# Redesigning a minibinder for bacteriophage lambda protein D

The target is bacteriophage lambda head decoration protein D.

Target sequence: MSMNLTPEKFSYEPEYLLAGTDIRVTTAIKKAAATLKAGAPVKLDGSGKAAPVAKADGTTGLYGIATEDFKSGEDAVIYLTGEFFADHLALETGVTAASLEVAFRNIGIFLK

Starting binder sequence: MSFSEEDLRLFFLELIYLARRYVKKIAEKNGLTKVERHKILTQILEILQEARKYFIRELRKEKQ

All structures here are computer models, and every effect on binding is predicted from them rather than measured.

Round 1. What does L13F, an aromatic swap in the binder's first helix, do? Prediction: It is expected to reduce affinity. Binder Leu13 rests against target Ala19, whereas the phenylalanine variant cannot be placed reliably on the target. The ring may be too bulky for this spot. The starting design remains the parent sequence, on which the next swap is made.

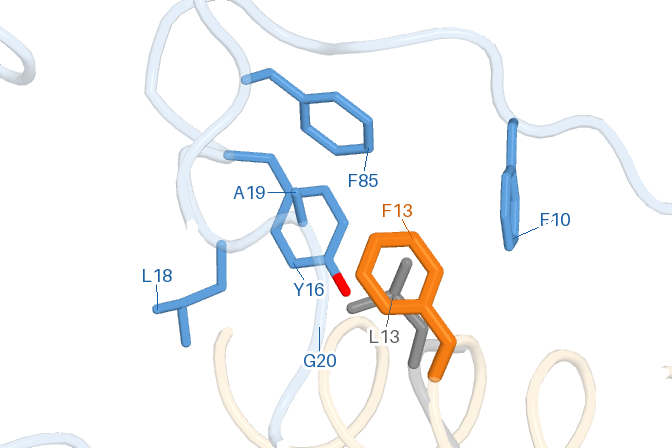
L13F, with the old side chain in gray, the new one in orange and target residues, including Leu18, Ala19 and Phe85, in blue. Only one of the repeated predictions is pictured each time, with dashes for its possible hydrogen bonds; the text follows the consensus of the predictions, so the two can differ.

Round 2. How does R21N, farther along the first helix, fare? Prediction: The calculation disfavors it, and it is dropped. Binder Arg21 only grazes target Glu13, and asparagine only grazes target Phe10. Losing a positive charge near a glutamate could matter, but such faint contacts explain little.

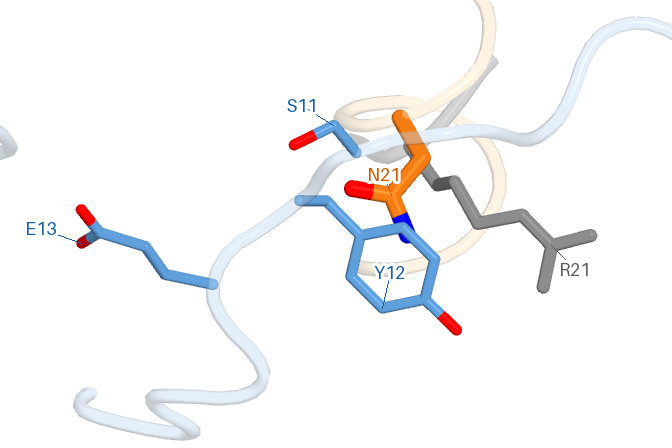
R21N beside target Ser11, Tyr12 and Glu13.

Round 3. What happens with Y17F/L45Q, one swap in each helix? Prediction: Predicted affinity is far lower. In the parent sequence, Tyr17 lies against target Tyr16 and hydrogen-bonds to the backbone of target Leu18, while Leu45 meets target Val25. The variant has no dependable binding geometry. Removing the hydroxyl, making a hydrophobic contact polar, or both could be responsible, and neither swap is kept.

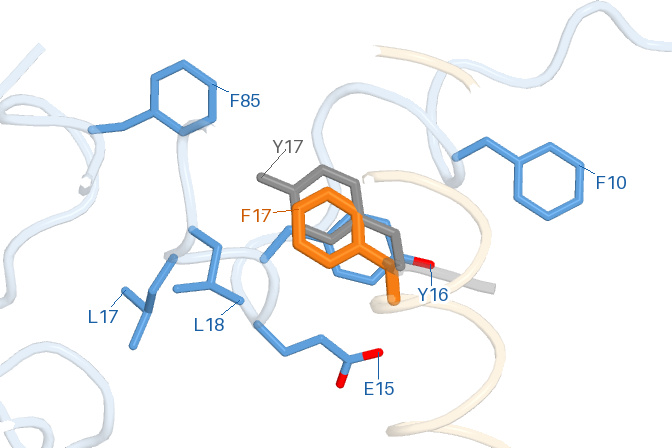
Y17F with target Glu15, Tyr16, Leu17 and Leu18.

Round 4. What if R9F puts a ring early in the first helix? Prediction: Expected affinity is about the same. Binder Arg9 hydrogen-bonds to the backbone of target Ala19, a residue that phenylalanine merely brushes. That bond therefore seems to contribute little. The parent sequence keeps its arginine.

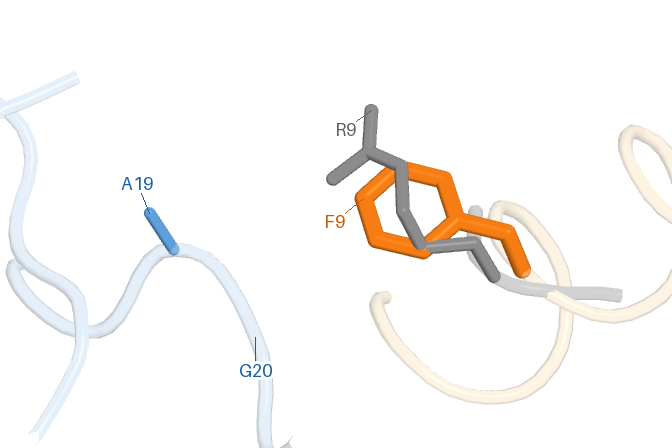
R9F near target Ala19 and Gly20.

Round 5. How does L13W/K34Y, an aromatic swap in each helix, compare? Prediction: The pair is predicted to impair binding severely. Binder Leu13 normally touches target Ala19. Binder Lys34 lies along target Glu68, Phe70 and Glu74, forming a salt bridge with Glu74 and a hydrogen bond to the Asp69 backbone. The variant yields no trustworthy complex and is discarded. Crowding at position 13 would fit round 1, but losing the lysine may also count.

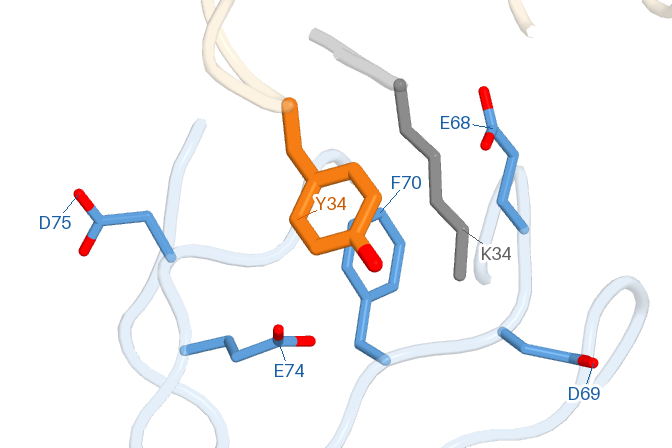
K34Y among target Glu68, Asp69, Phe70 and Glu74.

Round 6. What comes of Q49R in the second helix? Prediction: It is expected to enhance affinity greatly. Like the glutamine before it, binder Arg49 contacts target Thr21 and Arg24 and hydrogen-bonds to the Thr21 backbone. The differences appear elsewhere: binder Leu13 gains target Phe85, binder Ile16 gains target Leu18 and Gly20, and binder Lys34 loses its packing against target Glu74. A closer fit of the first helix or attraction to nearby target Asp22 might contribute, though the local contacts do not explain so large a gain. Q49R joins the parent sequence.

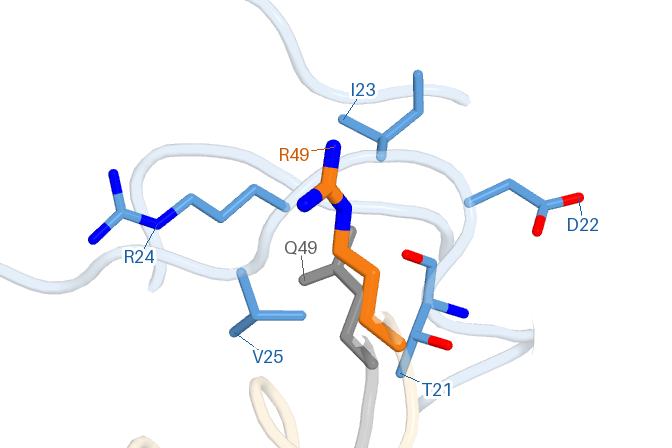
Q49R alongside target Thr21, Asp22 and Arg24.

Round 7. What does R20T/R37Q, replacing an arginine in each helix, do? Prediction: The calculation favors the pair. Binder Arg20 forms a salt bridge with target Glu15 and hydrogen bonds to target Tyr79 and the Thr67 backbone; the smaller threonine instead sits against target Tyr16. At binder position 37, a salt bridge to target Glu68 becomes a hydrogen bond. The binder shifts, and its Tyr17 gains packing and a hydrogen bond with target Glu13, plus a backbone hydrogen bond with target Tyr16. Meanwhile, binder Leu13 leaves target Ala19 and Phe85, and binder Ile16 leaves target Leu18. The new seating may outweigh those losses, although neither swap can be credited alone. Both enter the parent sequence.

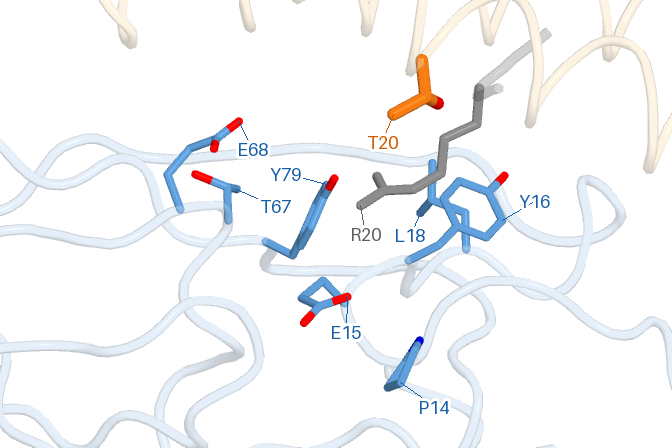
R20T with target Glu15, Tyr16, Thr67 and Tyr79.

Round 8. How does K24R, trading one positive side chain for another in the first helix, turn out? Prediction: Computed affinity hardly moves. Both residues form a salt bridge with target Glu68, suggesting that charge matters more here than the shape of the group carrying it. Lys24 stays in the parent sequence.

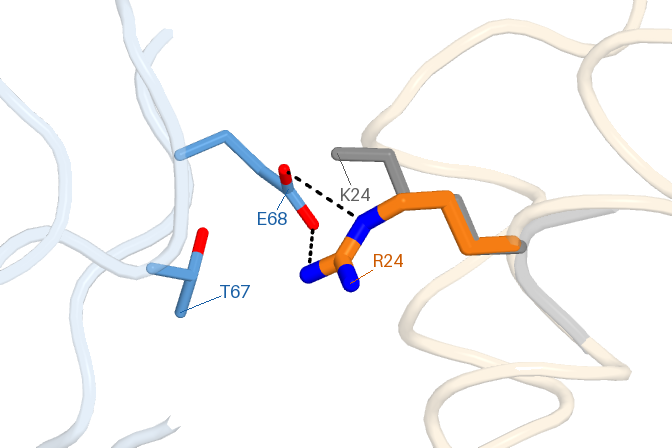
K24R next to target Thr67 and Glu68.

Round 9. What about the reverse exchange, R52K, in the second helix? Prediction: The calculation has no clear preference. Lysine preserves the salt bridge that binder Arg52 makes with target Asp22, so either positive group appears to suit this carboxylate. The swap is not carried forward.

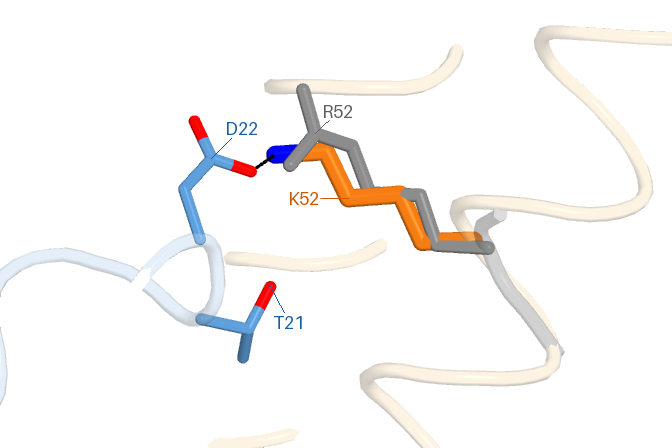
R52K by target Thr21 and Asp22.

Round 10. What does Q43K, adding a charge to the second helix, change? Prediction: Modelled affinity is essentially unchanged. Neither side chain makes lasting contact with the target. Elsewhere, binder Leu13 picks up target Tyr12 and Ala19, while binder Arg49 comes near the similarly charged target Arg24. These changes may be small or may cancel, and the parent sequence stands.

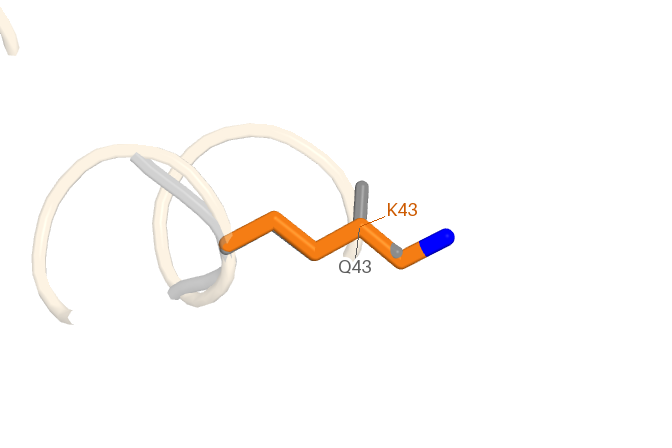
Q43K, with no target residue close enough to be drawn.

Round 11. How does the first-helix pair L15R/K24R fare? Prediction: It is expected to reduce affinity. Binder position 24 keeps its salt bridge to target Glu68, and position 15 has no persistent target contact before or after. However, binder Glu14 loses its hydrogen bond to target Tyr12. Since K24R alone is neutral, suspicion falls on L15R, which may disturb how the helix is supported. The pair is set aside.

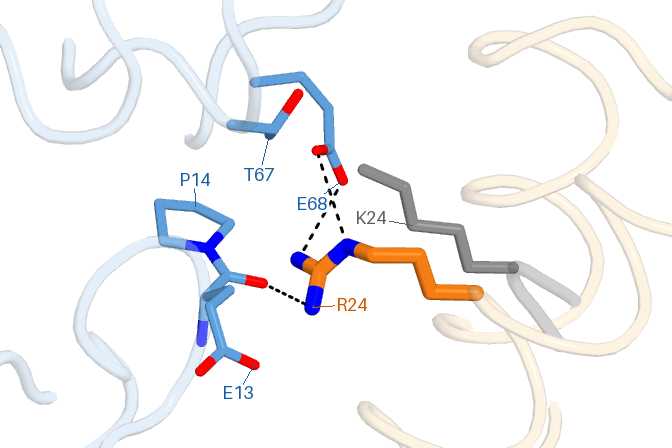
K24R with target Glu13, Pro14, Thr67 and Glu68.

Round 12. What happens when H38E places an acid in the second helix? Prediction: The calculation strongly disfavors it. Binder His38 nestles against target Thr67, Glu68 and Val77 and hydrogen-bonds to Glu68. With glutamate, no convincing bound arrangement emerges. A likely reason is that the swap removes a well-fitting ring and brings two negative charges together. His38 is retained.

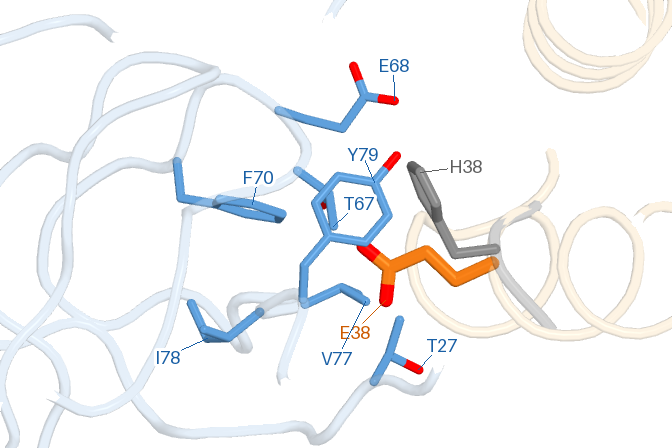
H38E laid onto the parent sequence's pose, with target Thr67, Glu68, Phe70 and Val77.

Round 13. What is the effect of E6L/Y17W, both in the first helix? Prediction: A large drop in affinity is expected. Binder Tyr17 engages target Tyr12, Glu13 and Tyr16, but the variant repositions, with its tryptophan against target Leu18, Thr21, Arg24 and Val25. Binder position 6, previously without a stable partner, now meets target Ile29. Binder Glu14 loses its hydrogen bond to target Tyr12, and binder Thr20 and Glu46 lose packing against target Tyr16 and Arg24, respectively. Either new hydrophobic residue could encourage this rearrangement, and neither is kept.

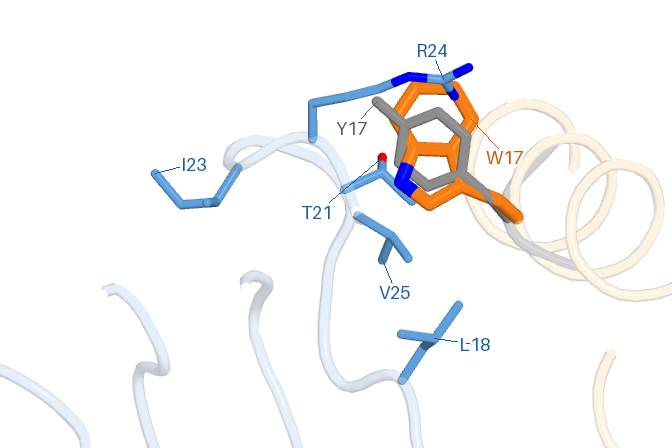
Y17W with the old binder laid onto the new pose, beside target Leu18, Thr21, Arg24 and Val25.

Round 14. How does K34R/E46D, which preserves both charges in the second helix, compare? Prediction: Predicted affinity stays roughly level. Binder Arg34 still lies against target Glu68 and Phe70, though without lysine's hydrogen bond to the Asp69 backbone. Binder Asp46 retains both packing and a salt bridge with target Arg24. Binder Leu13 gains target Tyr12 and Ala19 as binder Leu45 loses target Leu18. The main interactions seem to tolerate these changes in shape, and the parent sequence is unchanged.

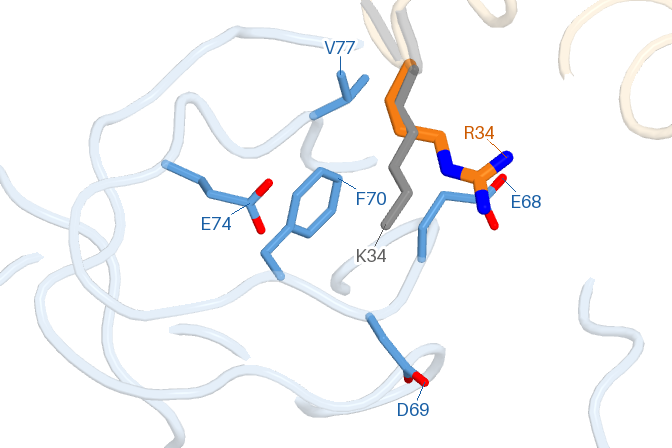
K34R near target Glu68, Asp69 and Phe70.

Round 15. What do the adjacent second-helix swaps L45Q/E46D do? Prediction: They are predicted to impair binding. Binder Leu45 spans target Leu18 and Val25, whereas glutamine reaches only Val25. Binder Asp46 keeps the salt bridge to target Arg24 but not the packing. The binder also moves, its Tyr17 trading target Tyr12 and Glu13 for Leu18, and its Leu13 regaining target Ala19. Because E46D is tolerated in round 14, polar glutamine on a hydrophobic patch is the likelier cause, though it is not tested alone. Both swaps are dropped.

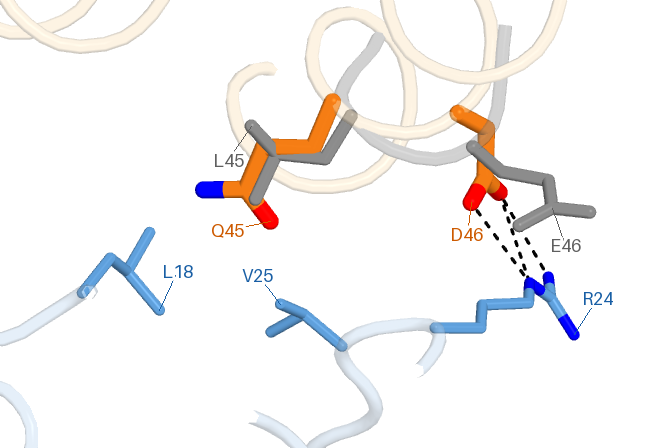
L45Q/E46D with target Leu18, Arg24 and Val25.

Round 16. What follows from T42L/A51E, also in the second helix? Prediction: The calculation rates it about equal to the parent sequence. Binder Thr42 only skims target Val25 and Thr27, while leucine settles against both. Binder position 51 has no regular target partner in either form. Binder Leu13 gains target Ala19 and binder Tyr17 hydrogen-bonds to the backbone of target Ser11, but binder Glu46 loses packing against target Arg24. The added contacts bring no evident benefit, and the pair is not adopted.

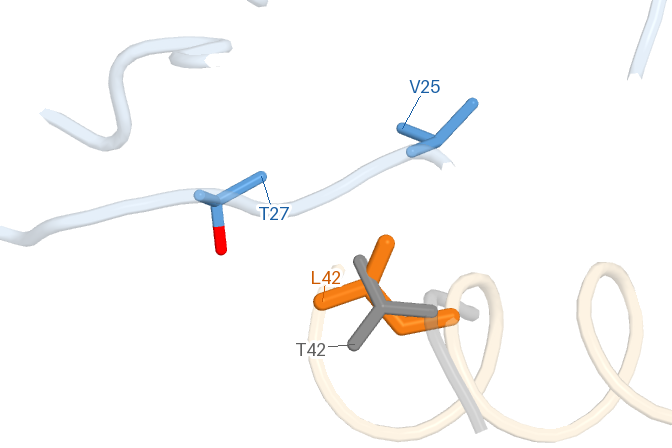
T42L, from the T42L/A51E pair, beside target Val25 and Thr27.

Round 17. What does T42L do alone? Prediction: Again, little change in affinity is expected. Leucine makes the same fuller contact with target Val25 and Thr27. Binder Leu13 gains target Ala19, binder Glu46 loses packing against target Arg24, and binder Arg49 approaches that same positive residue. It thus seems unlikely that A51E masks a benefit in round 16. Thr42 remains.

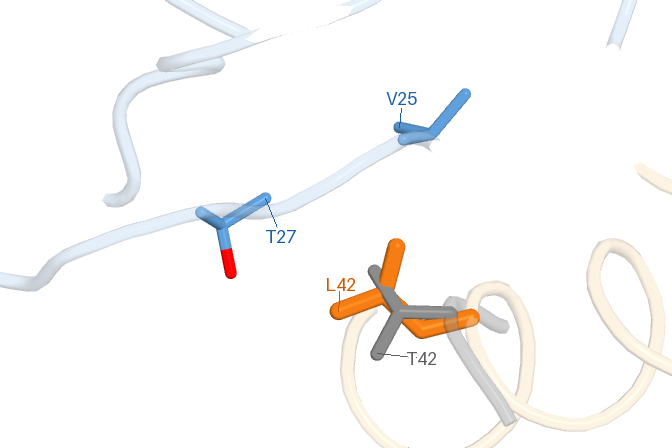
T42L alone, with target Val25 and Thr27.

Round 18. How does L45I, exchanging isomers in the second helix, turn out? Prediction: Predicted affinity is lower. Isoleucine keeps leucine's contact with target Val25 but loses target Leu18, as glutamine does. New contacts from binder Leu13 to target Tyr12 and Ala19, and a hydrogen bond from binder Arg49 to the backbone of target Asp22, do not make up the difference. Leucine's shape seems to matter, although the Leu18 contact cannot be the whole story, since round 14 loses it without penalty. Leu45 stays.

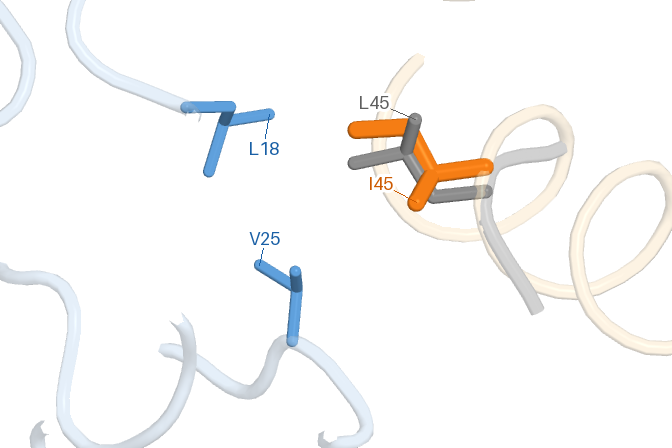
L45I next to target Leu18 and Val25.

Round 19. What if E14D shortens an acidic side chain in the first helix? Prediction: Binding is predicted to be much the same. Binder Glu14 leans on target Tyr12 and hydrogen-bonds to it. Aspartate keeps the bond but rests against target Phe10, while binder Leu13 gains target Tyr12 and Ala19. Either acid appears able to serve the tyrosine, and the parent sequence keeps Glu14.

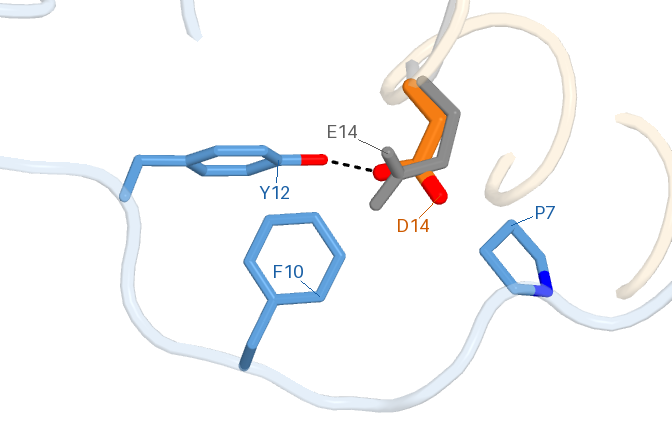
E14D among target Pro7, Phe10 and Tyr12.

The best design overall comes from round 7 and carries R20T/R37Q/Q49R. Its predicted affinity is far higher than the starting design's, and its interface is modelled with confidence.

Final binder sequence: MSFSEEDLRLFFLELIYLATRYVKKIAEKNGLTKVEQHKILTQILEILREARKYFIRELRKEKQ

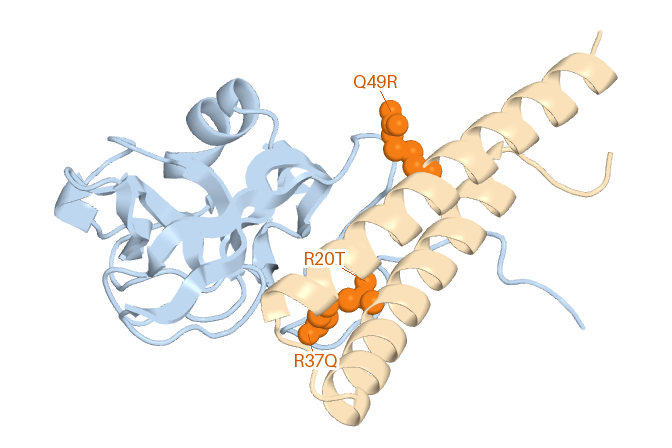
The final complex, with the target in pale blue, the binder in pale orange and the side chains that differ from the start as orange spheres.

What does this target want from a binder? On the binder's first helix, the predictions favor Tyr17 against target Tyr12, Glu13 and Tyr16, supported by an acid at position 14 for target Tyr12 and a positive residue at 24 for target Glu68. Binder Leu10 covers target Phe10, and binder Ile16 covers target Gly20 and Thr21. The small Thr20 and neutral Gln37 are favored as a pair over the binder's original arginines.

On the second helix, the predictions favor Arg49 against target Thr21 and Arg24, His38 among target Thr67, Glu68 and Val77, and Leu45 on the hydrophobic patch of target Leu18 and Val25. Binder Val35 adds nonpolar contact with target Ile29 and Val77. Lysine or arginine serves at binder position 34, along target Glu68 and Phe70, and at 52, opposite target Asp22. An acid at binder position 46 pairs with target Arg24.

The calculations argue against phenylalanine at binder position 13, asparagine at 21, glutamate at 38 and isoleucine at 45. On evidence from paired swaps only, they also discourage replacing Tyr17 or introducing Trp13, Arg15, Tyr34 or Gln45. Extra contact alone, as with leucine at 42, is not enough to raise predicted affinity.